Target, the B5 domain of the phenylalanine--tRNA ligase beta subunit from Mycoplasmoides gallisepticum: EYHQQVKVNYDKIRSLLGSMNYLPDAMIQKSLTDLGFLVEDDLVYVPSYRNDIYNWQDLVEELLKILNINLFQP

Starting binder, a 117-residue nanobody (VHH), numbered sequentially rather than by an antibody scheme: QVQLQESGGGLVEAGGSLRLSCLGSGLISDFLTTGWFRQAPGKEREFVASITRRGRLINYADSVKGRFTISRDNAKNTVYLQMSSLKPEDTAVYYCAGRDLDANRVWGQGTQVTVSS

Predicted structure:
Amino acid sequence: EYHQQVKVNYDKIRSLLGSMNYLPDAMIQKSLTDLGFLVEDDLVYVPSYRNDIYNWQDLVEELLKILNINLFQP
Amino acid sequence: QVQLQESGGGLVEAGGSLRLSCLGSGLISDFLTTGWFRQAPGKEREFVASITRRGRLINYADSVKGRFTISRDNAKNTVYLQMSSLKPEDTAVYYCAGRDLDANRVWGQGTQVTVSS
Repeated sequence: EYHQQVKVNYDKIRSLLGSMNYLPDAMIQKSLTDLGFLVEDDLVYVPSYRNDIYNWQDLVEELLKILNINLFQP
Repeated sequence: QVQLQESGGGLVEAGGSLRLSCLGSGLISDFLTTGWFRQAPGKEREFVASITRRGRLINYADSVKGRFTISRDNAKNTVYLQMSSLKPEDTAVYYCAGRDLDANRVWGQGTQVTVSS
């Protein structure tokens, strides 16, 4: 059902999300859970049907998409 | 550090098309987001379009929606801006920009696009 795990750093994720200078871990975790990931603290388990997720940077890109964040426009 | 180089600018008549290219000196996929800005004389630099490293999210300024298409070809290490239905108000220096994984913003040198009526 899950084929890999990815370790994340929530402070680094917040930094890469740009103008959202403070975003609670719980909101990040909920966004990932809504996308079908299993989240246990800083470990994110990737569903077997997601062959396009390899690393934590792919998770950041997913967060940009679901939160509709344009890093170039305030 | 990856450096960005734009090409493809020039003079074109209104209604015409141009394709801009943005080539990285290293892997452009090292940027989380890559995009295009433009600056006309006497105006502030304005956002045009952006695309994330895997293409999952694409954004356009309202003024270019339906006329411009951003795309990427990671095998060629290039991000493109296909501009169609060009108008004189599209005249500007177009800059490629990238946001790297340390949240730094990197700019190219710019390429001039001039649309004559």

The site included a helical surface with acidic residues (target D58, E61, E62) and hydrophobic ones (target L16, V60, L64), followed by a loop from target N68 to Q73. The binder's CDR2 lay along the helix, while framework and CDR residues surrounded target F72. All structures and binding changes were computed, not measured, and reflect a prediction model's assessment of each interface. Each trial was built on and compared with the reference, the best design up to that point.

Trial 1 made the substitution S50N in CDR2, where the serine had packed against target F72. The takeaway was that predicted binding deteriorated sharply. The model could not place the variant with confidence, perhaps because asparagine was too large for the space beside the ring.

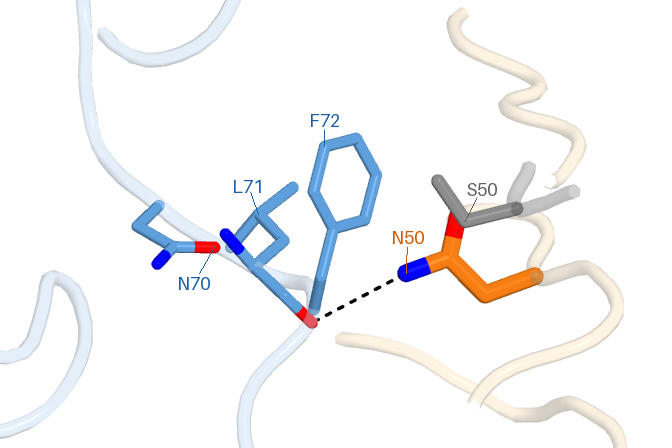
S50N near target N70, L71 and F72, with the old side chain gray, the new one orange and target residues blue. Only one of the repeated predictions is pictured each time, with dashes for its possible hydrogen bonds; the description keeps to bonds found in a majority of the models.

Trial 2 tested R54I in CDR2. The arginine had lain against target Y54, D58 and E61, with a salt bridge to D58 and a backbone hydrogen bond to E61. Predicted binding trailed that of the reference by a wide margin. No reliable pose emerged. A β-branched residue may have restricted the backbone shape this loop needed.

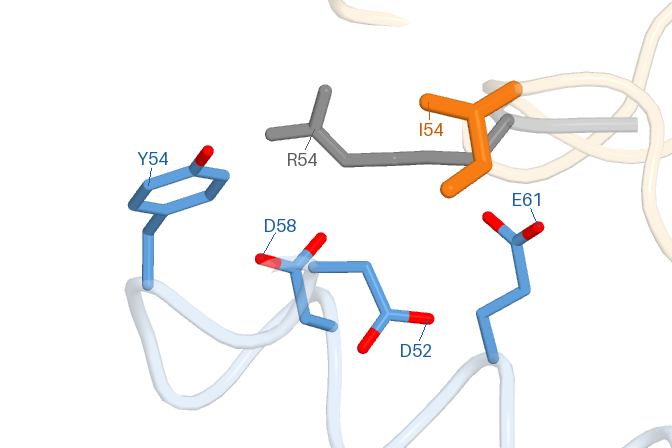
R54I overlaid on the reference pose, with target D52, Y54, D58 and E61.

Trial 3 replaced the serine touching target F72 again, with S50T. The complex was predicted to be far looser than with the reference. Its arrangement was uncertain too. Threonine keeps the hydroxyl and adds only a methyl group, so both results suggested very little spare room here.

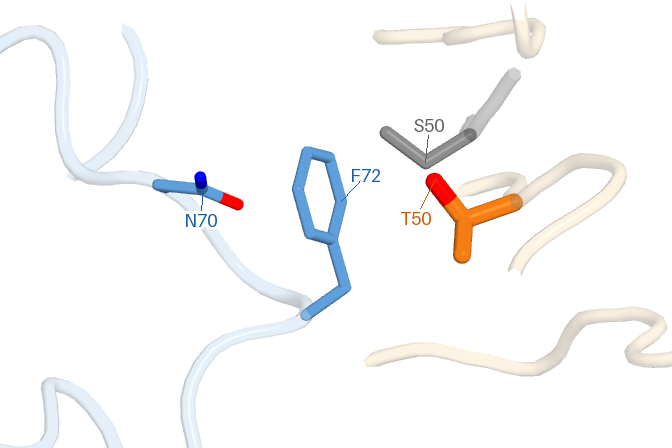
S50T with target N70 and F72.

Trial 4 introduced L57Y in CDR2, where leucine had rested on target L64 and K65. The predicted verdict was a gain, and the variant became the reference. Tyrosine kept both contacts and also reached target N68, packing against it and forming a hydrogen bond. A ring with a polar tip probably suited this boundary between hydrophobic and polar surface.

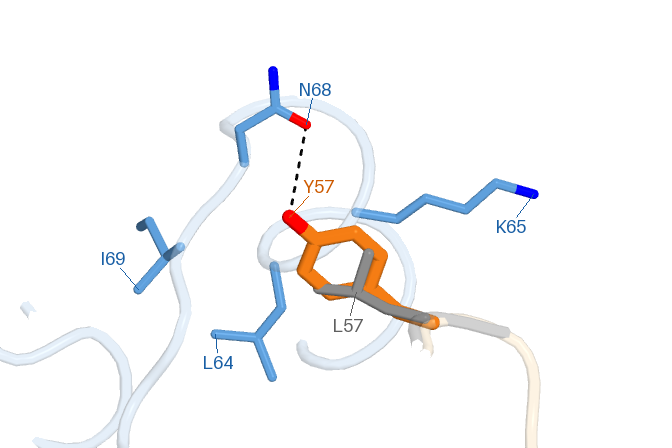
L57Y with target L64, K65, N68 and I69.

Trial 5 tried N59Q at a CDR2 residue that had touched target N70. For this substitution, modelled binding deteriorated. Glutamine still met N70, but binder Y57 lost its packing on target N68 and binder R56 its salt bridge to target E62. The longer side chain may have nudged CDR2 out of place.

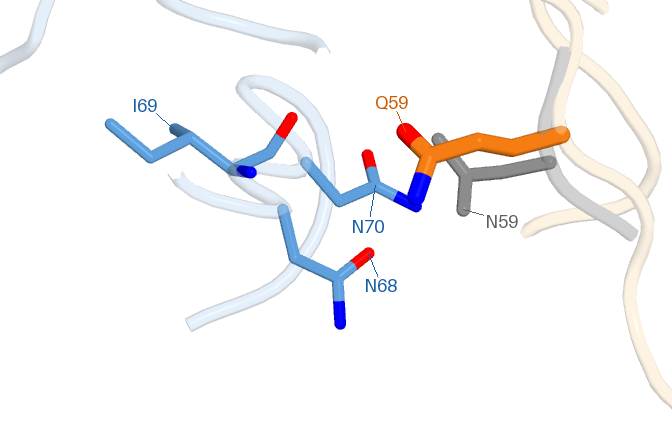
N59Q with target N68, I69 and N70.

Trial 6 made G55R in CDR2, where the glycine backbone had hydrogen-bonded to target E61. Expected binding fell behind that of the reference. The bond disappeared and arginine only grazed E61, while CDR3 lost hydrogen bonds to target K12 and L71. Backbone fit apparently mattered more here than an added positive charge.

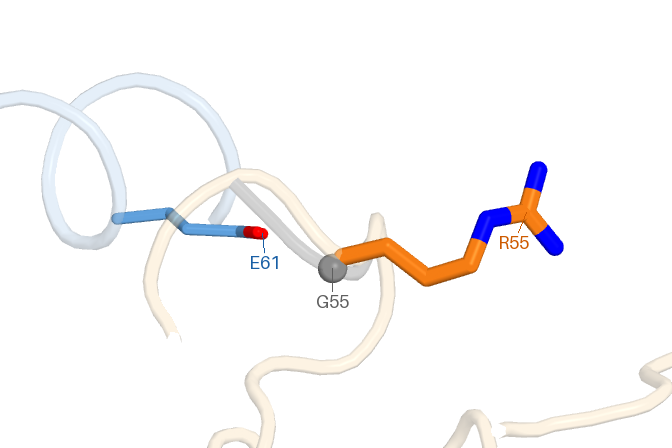
G55R with target E61.

Trial 7 combined R54G with R99I in CDR3. Binder R54 had contacted target Y54, D58 and E61, while binder R99 had packed on target F72 and hydrogen-bonded to the backbone of target L71. The complex was predicted to be much tighter, and both substitutions were carried forward. G54 gave up the salt bridge but kept the backbone bond to E61, I99 packed on both L71 and F72, and binder R53 gained a hydrogen bond to target N55. A more flexible loop and better hydrophobic packing were both plausible causes, which this trial could not separate.

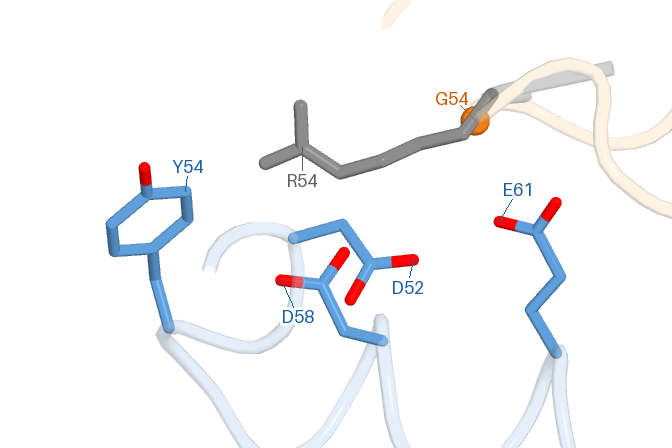
R54G with target D52, Y54, D58 and E61.

Trial 8 tested T34M in CDR1, at a residue that had only brushed target F72. The computed verdict was a loss. Methionine added no real contact, and binder R53 lost its bond to target N55. Any effect was probably indirect, through the nanobody's own packing.

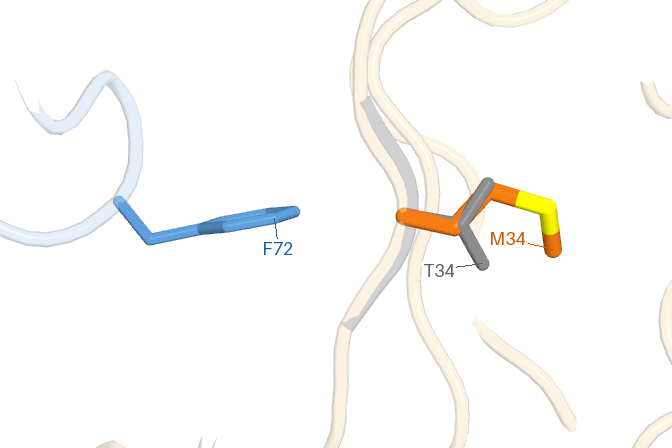
T34M with target F72.

Trial 9 made G35S in CDR1, also at the fringe of target F72. The upshot was a steep decline in predicted binding. The model found no convincing complex. Even a small side chain may have filled space that the phenylalanine needed.

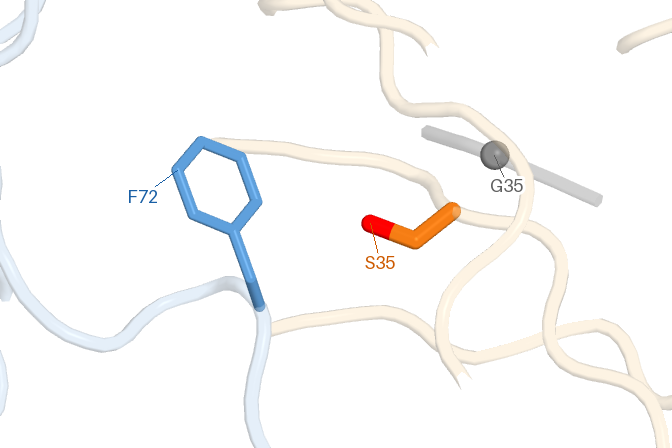
G35S with target F72.

Trial 10 introduced R56L in CDR2. This arginine had formed salt bridges with target D52, E61 and E62 and hydrogen bonds involving D58 and E61, despite sitting near the positive target residues R50 and K65. Modelled binding fell far short of that of the reference. No dependable pose remained, probably because leucine could not compensate the cluster of acidic groups.

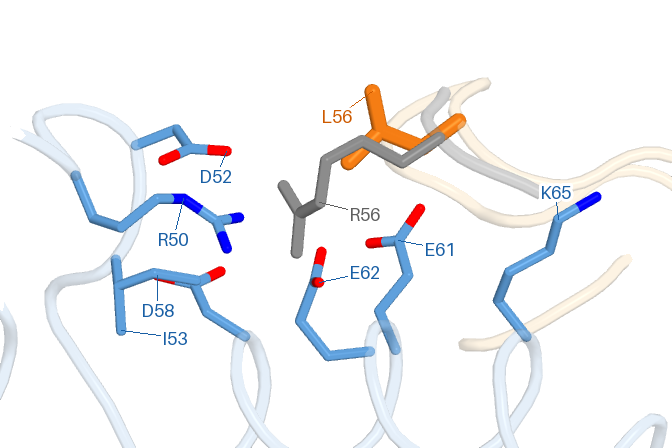
R56L with target R50, D52, I53, D58, E61, E62 and K65.

Trial 11 paired G98A and D102F in CDR3. The glycine had scarcely met target F72, and the aspartate had formed a salt bridge with target K12. The complex was predicted to be about as tight as before, and neither substitution was kept. A98 stayed marginal, while F102 only skimmed target K12 and L16. The salt bridge seemed dispensable, unless the two changes offset each other.

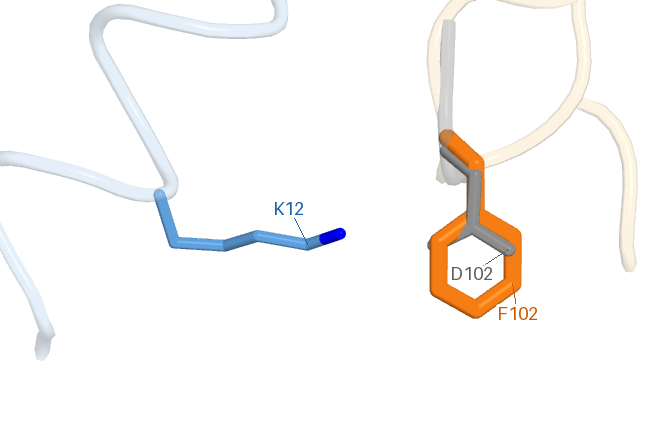
D102F with target K12.

Trial 12 tried R105K in CDR3, where arginine had packed on target F72 and hydrogen-bonded to the backbone of target L71. The predicted verdict was a gain, making this the new reference. Lysine kept the F72 contact without the hydrogen bond, and binder L32 lost touch with L71. These contacts did not explain the improvement.

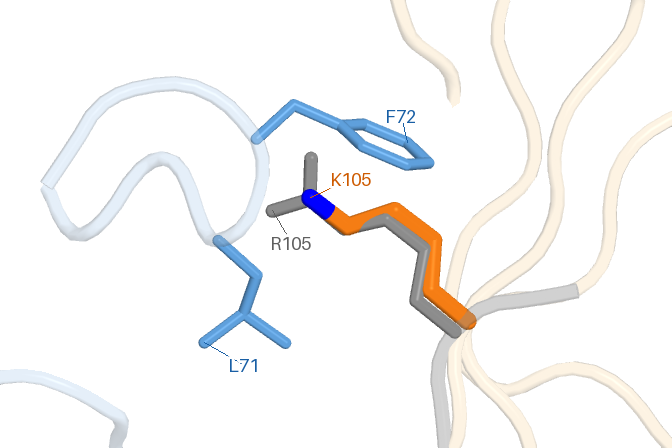
R105K with target L71 and F72.

Trial 13 made the reversion Y57L, removing the tyrosine that had contacted target L64, K65 and N68. The takeaway was that predicted binding deteriorated greatly. Leucine held L64 and K65 but did not reach N68, supporting the idea that the tyrosine's value lay in that extra reach and hydrogen bond.

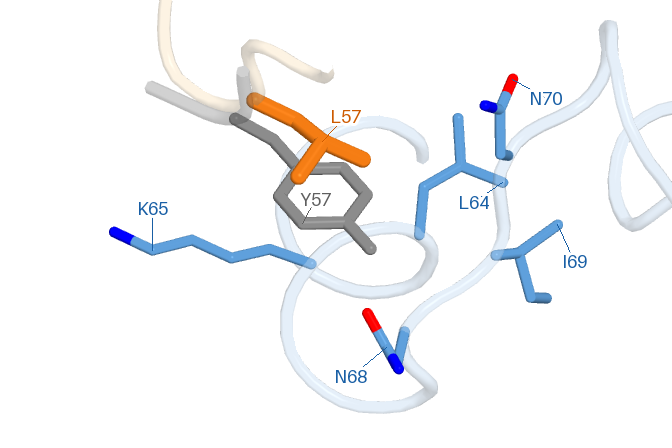
Y57L with target L64, K65, N68, I69 and N70.

Trial 14 tested R53T in CDR2. The arginine had hydrogen-bonded to target N55, packed on target Q57 and formed a salt bridge with target D58. Computed binding trailed that of the reference. Threonine lost all of these and made a backbone bond to target E61, while binder G55 and R56 lost theirs. The long, charged side chain had probably helped position the loop.

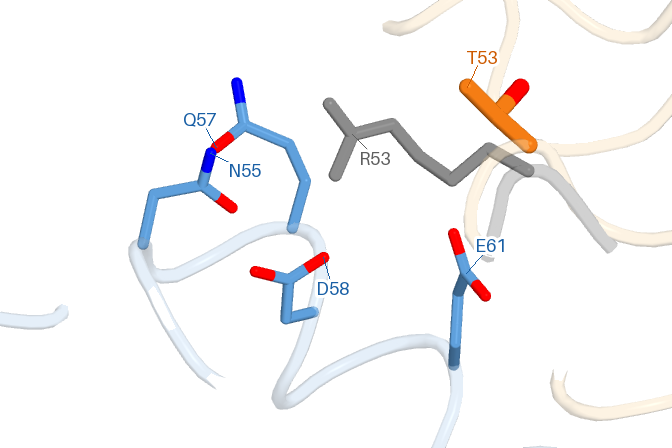
R53T with target N55, Q57, D58 and E61.

Trial 15 combined T34G and Y57W. The threonine had been peripheral to target F72, and the tyrosine had lain across target L64, K65 and N68. The complex was expected to be much looser than with the reference. Tryptophan kept the packing but hydrogen-bonded to the backbone of target I69 instead of N68. G34 remained peripheral, and binder T33 and R53 lost contacts. Either substitution could have been responsible.

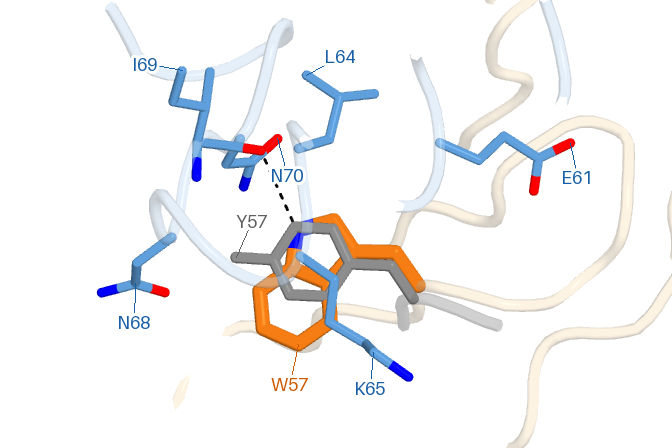
Y57W with target E61, L64, K65, N68, I69 and N70.

Trial 16 made the reversion G54R, where glycine had contributed only a backbone bond to target E61. The modelled verdict was a large loss. Arginine regained target Y54 and the D58 salt bridge, but binder R53 lost its bond to target N55, and binder R56 lost bonds to target D58 and E61. This showed glycine's own contribution in this background. With R54I, it suggested that a side chain here hindered the neighbouring arginines from settling.

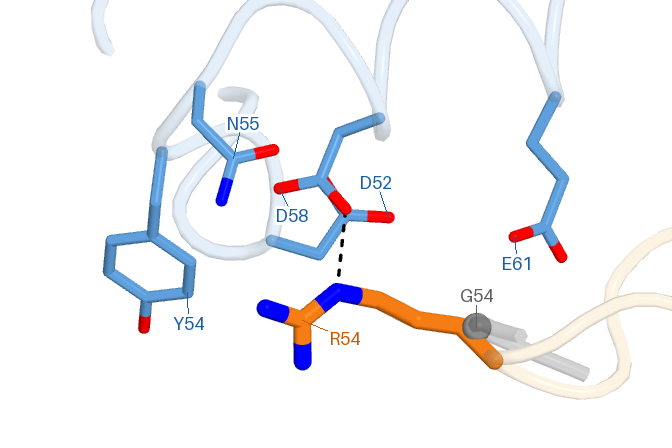
G54R with target D52, Y54, N55, D58 and E61.

Trial 17 introduced R53Y at the arginine that had engaged target N55, Q57 and D58. Here predicted binding deteriorated markedly. Tyrosine made only glancing contact with target N55, D58 and E61. Like threonine, it lacked the positive charge that probably suited this spot.

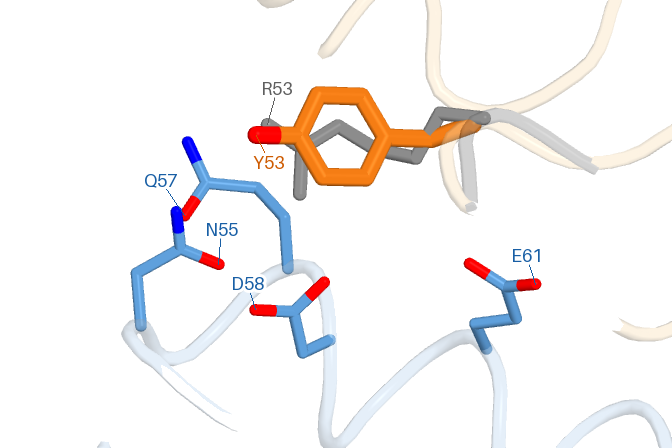
R53Y with target N55, Q57, D58 and E61.

Trial 18 paired Y57W with I99V. The tyrosine had contacted target L64, K65 and N68, and the isoleucine target L71 and F72. Predicted binding was weaker than that of the reference. Tryptophan again traded the N68 hydrogen bond for one to the target I69 backbone. Valine kept both partners, but binder K105 lost target F72. Tryptophan was never tested alone, so its share remained uncertain.

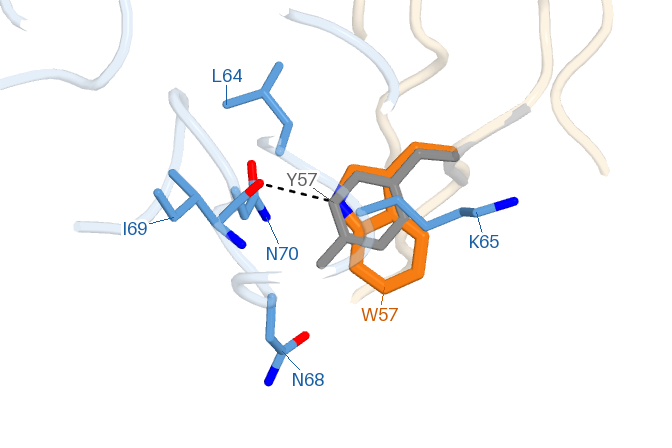
Y57W with target L64, K65, N68, I69 and N70.

Trial 19 tested L32F in CDR1, where leucine had sat against target L16, V60 and L64. The complex was predicted to be far looser than with the reference. Phenylalanine additionally touched target Q57, E61 and L71, but binder R53 lost its bonds to target N55 and D58, and binder R56 its bond to the D58 backbone. The larger ring probably gained packing at the expense of CDR2's polar network.

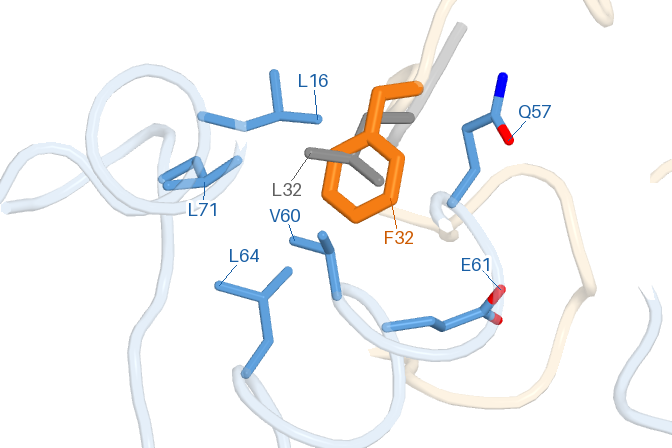
L32F with target L16, Q57, V60, E61, L64 and L71.

The best design came from trial 12 and carried R54G, L57Y, R99I and R105K. It had a confidently modelled interface and was predicted to bind far better than the start.

Final sequence: QVQLQESGGGLVEAGGSLRLSCLGSGLISDFLTTGWFRQAPGKEREFVASITRGGRYINYADSVKGRFTISRDNAKNTVYLQMSSLKPEDTAVYYCAGIDLDANKVWGQGTQVTVSS

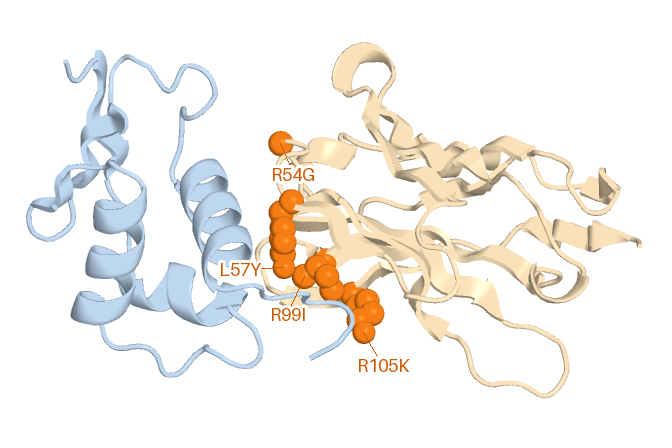
The final complex, with the target pale blue, the binder pale orange and side chains that differ from the start as orange spheres.

On the target's acidic face, the predictions favored arginines at binder positions 53 and 56, with glycines at 54 and 55 presenting backbone to target E61 alongside binder T52. Beside that face, they favored tyrosine at 57, spanning target L64 to N68, asparagine at 59 against target N70, and leucine at 32 on the hydrophobic patch.

Around target F72, they favored a close-fitting pocket lined by binder T33, F37, F47, A97, I99 and K105, with G35 and S50 kept small. Lysine was preferred to arginine at 105, while isoleucine at 99 was supported only in combination with other changes. The changes to avoid were extra bulk at 32, 34, 35, 50 or 59, side chains at 54 or 55, and loss of the charge at 53 or 56. Added contacts did not improve predicted binding when they came with disruption of the CDR2 network.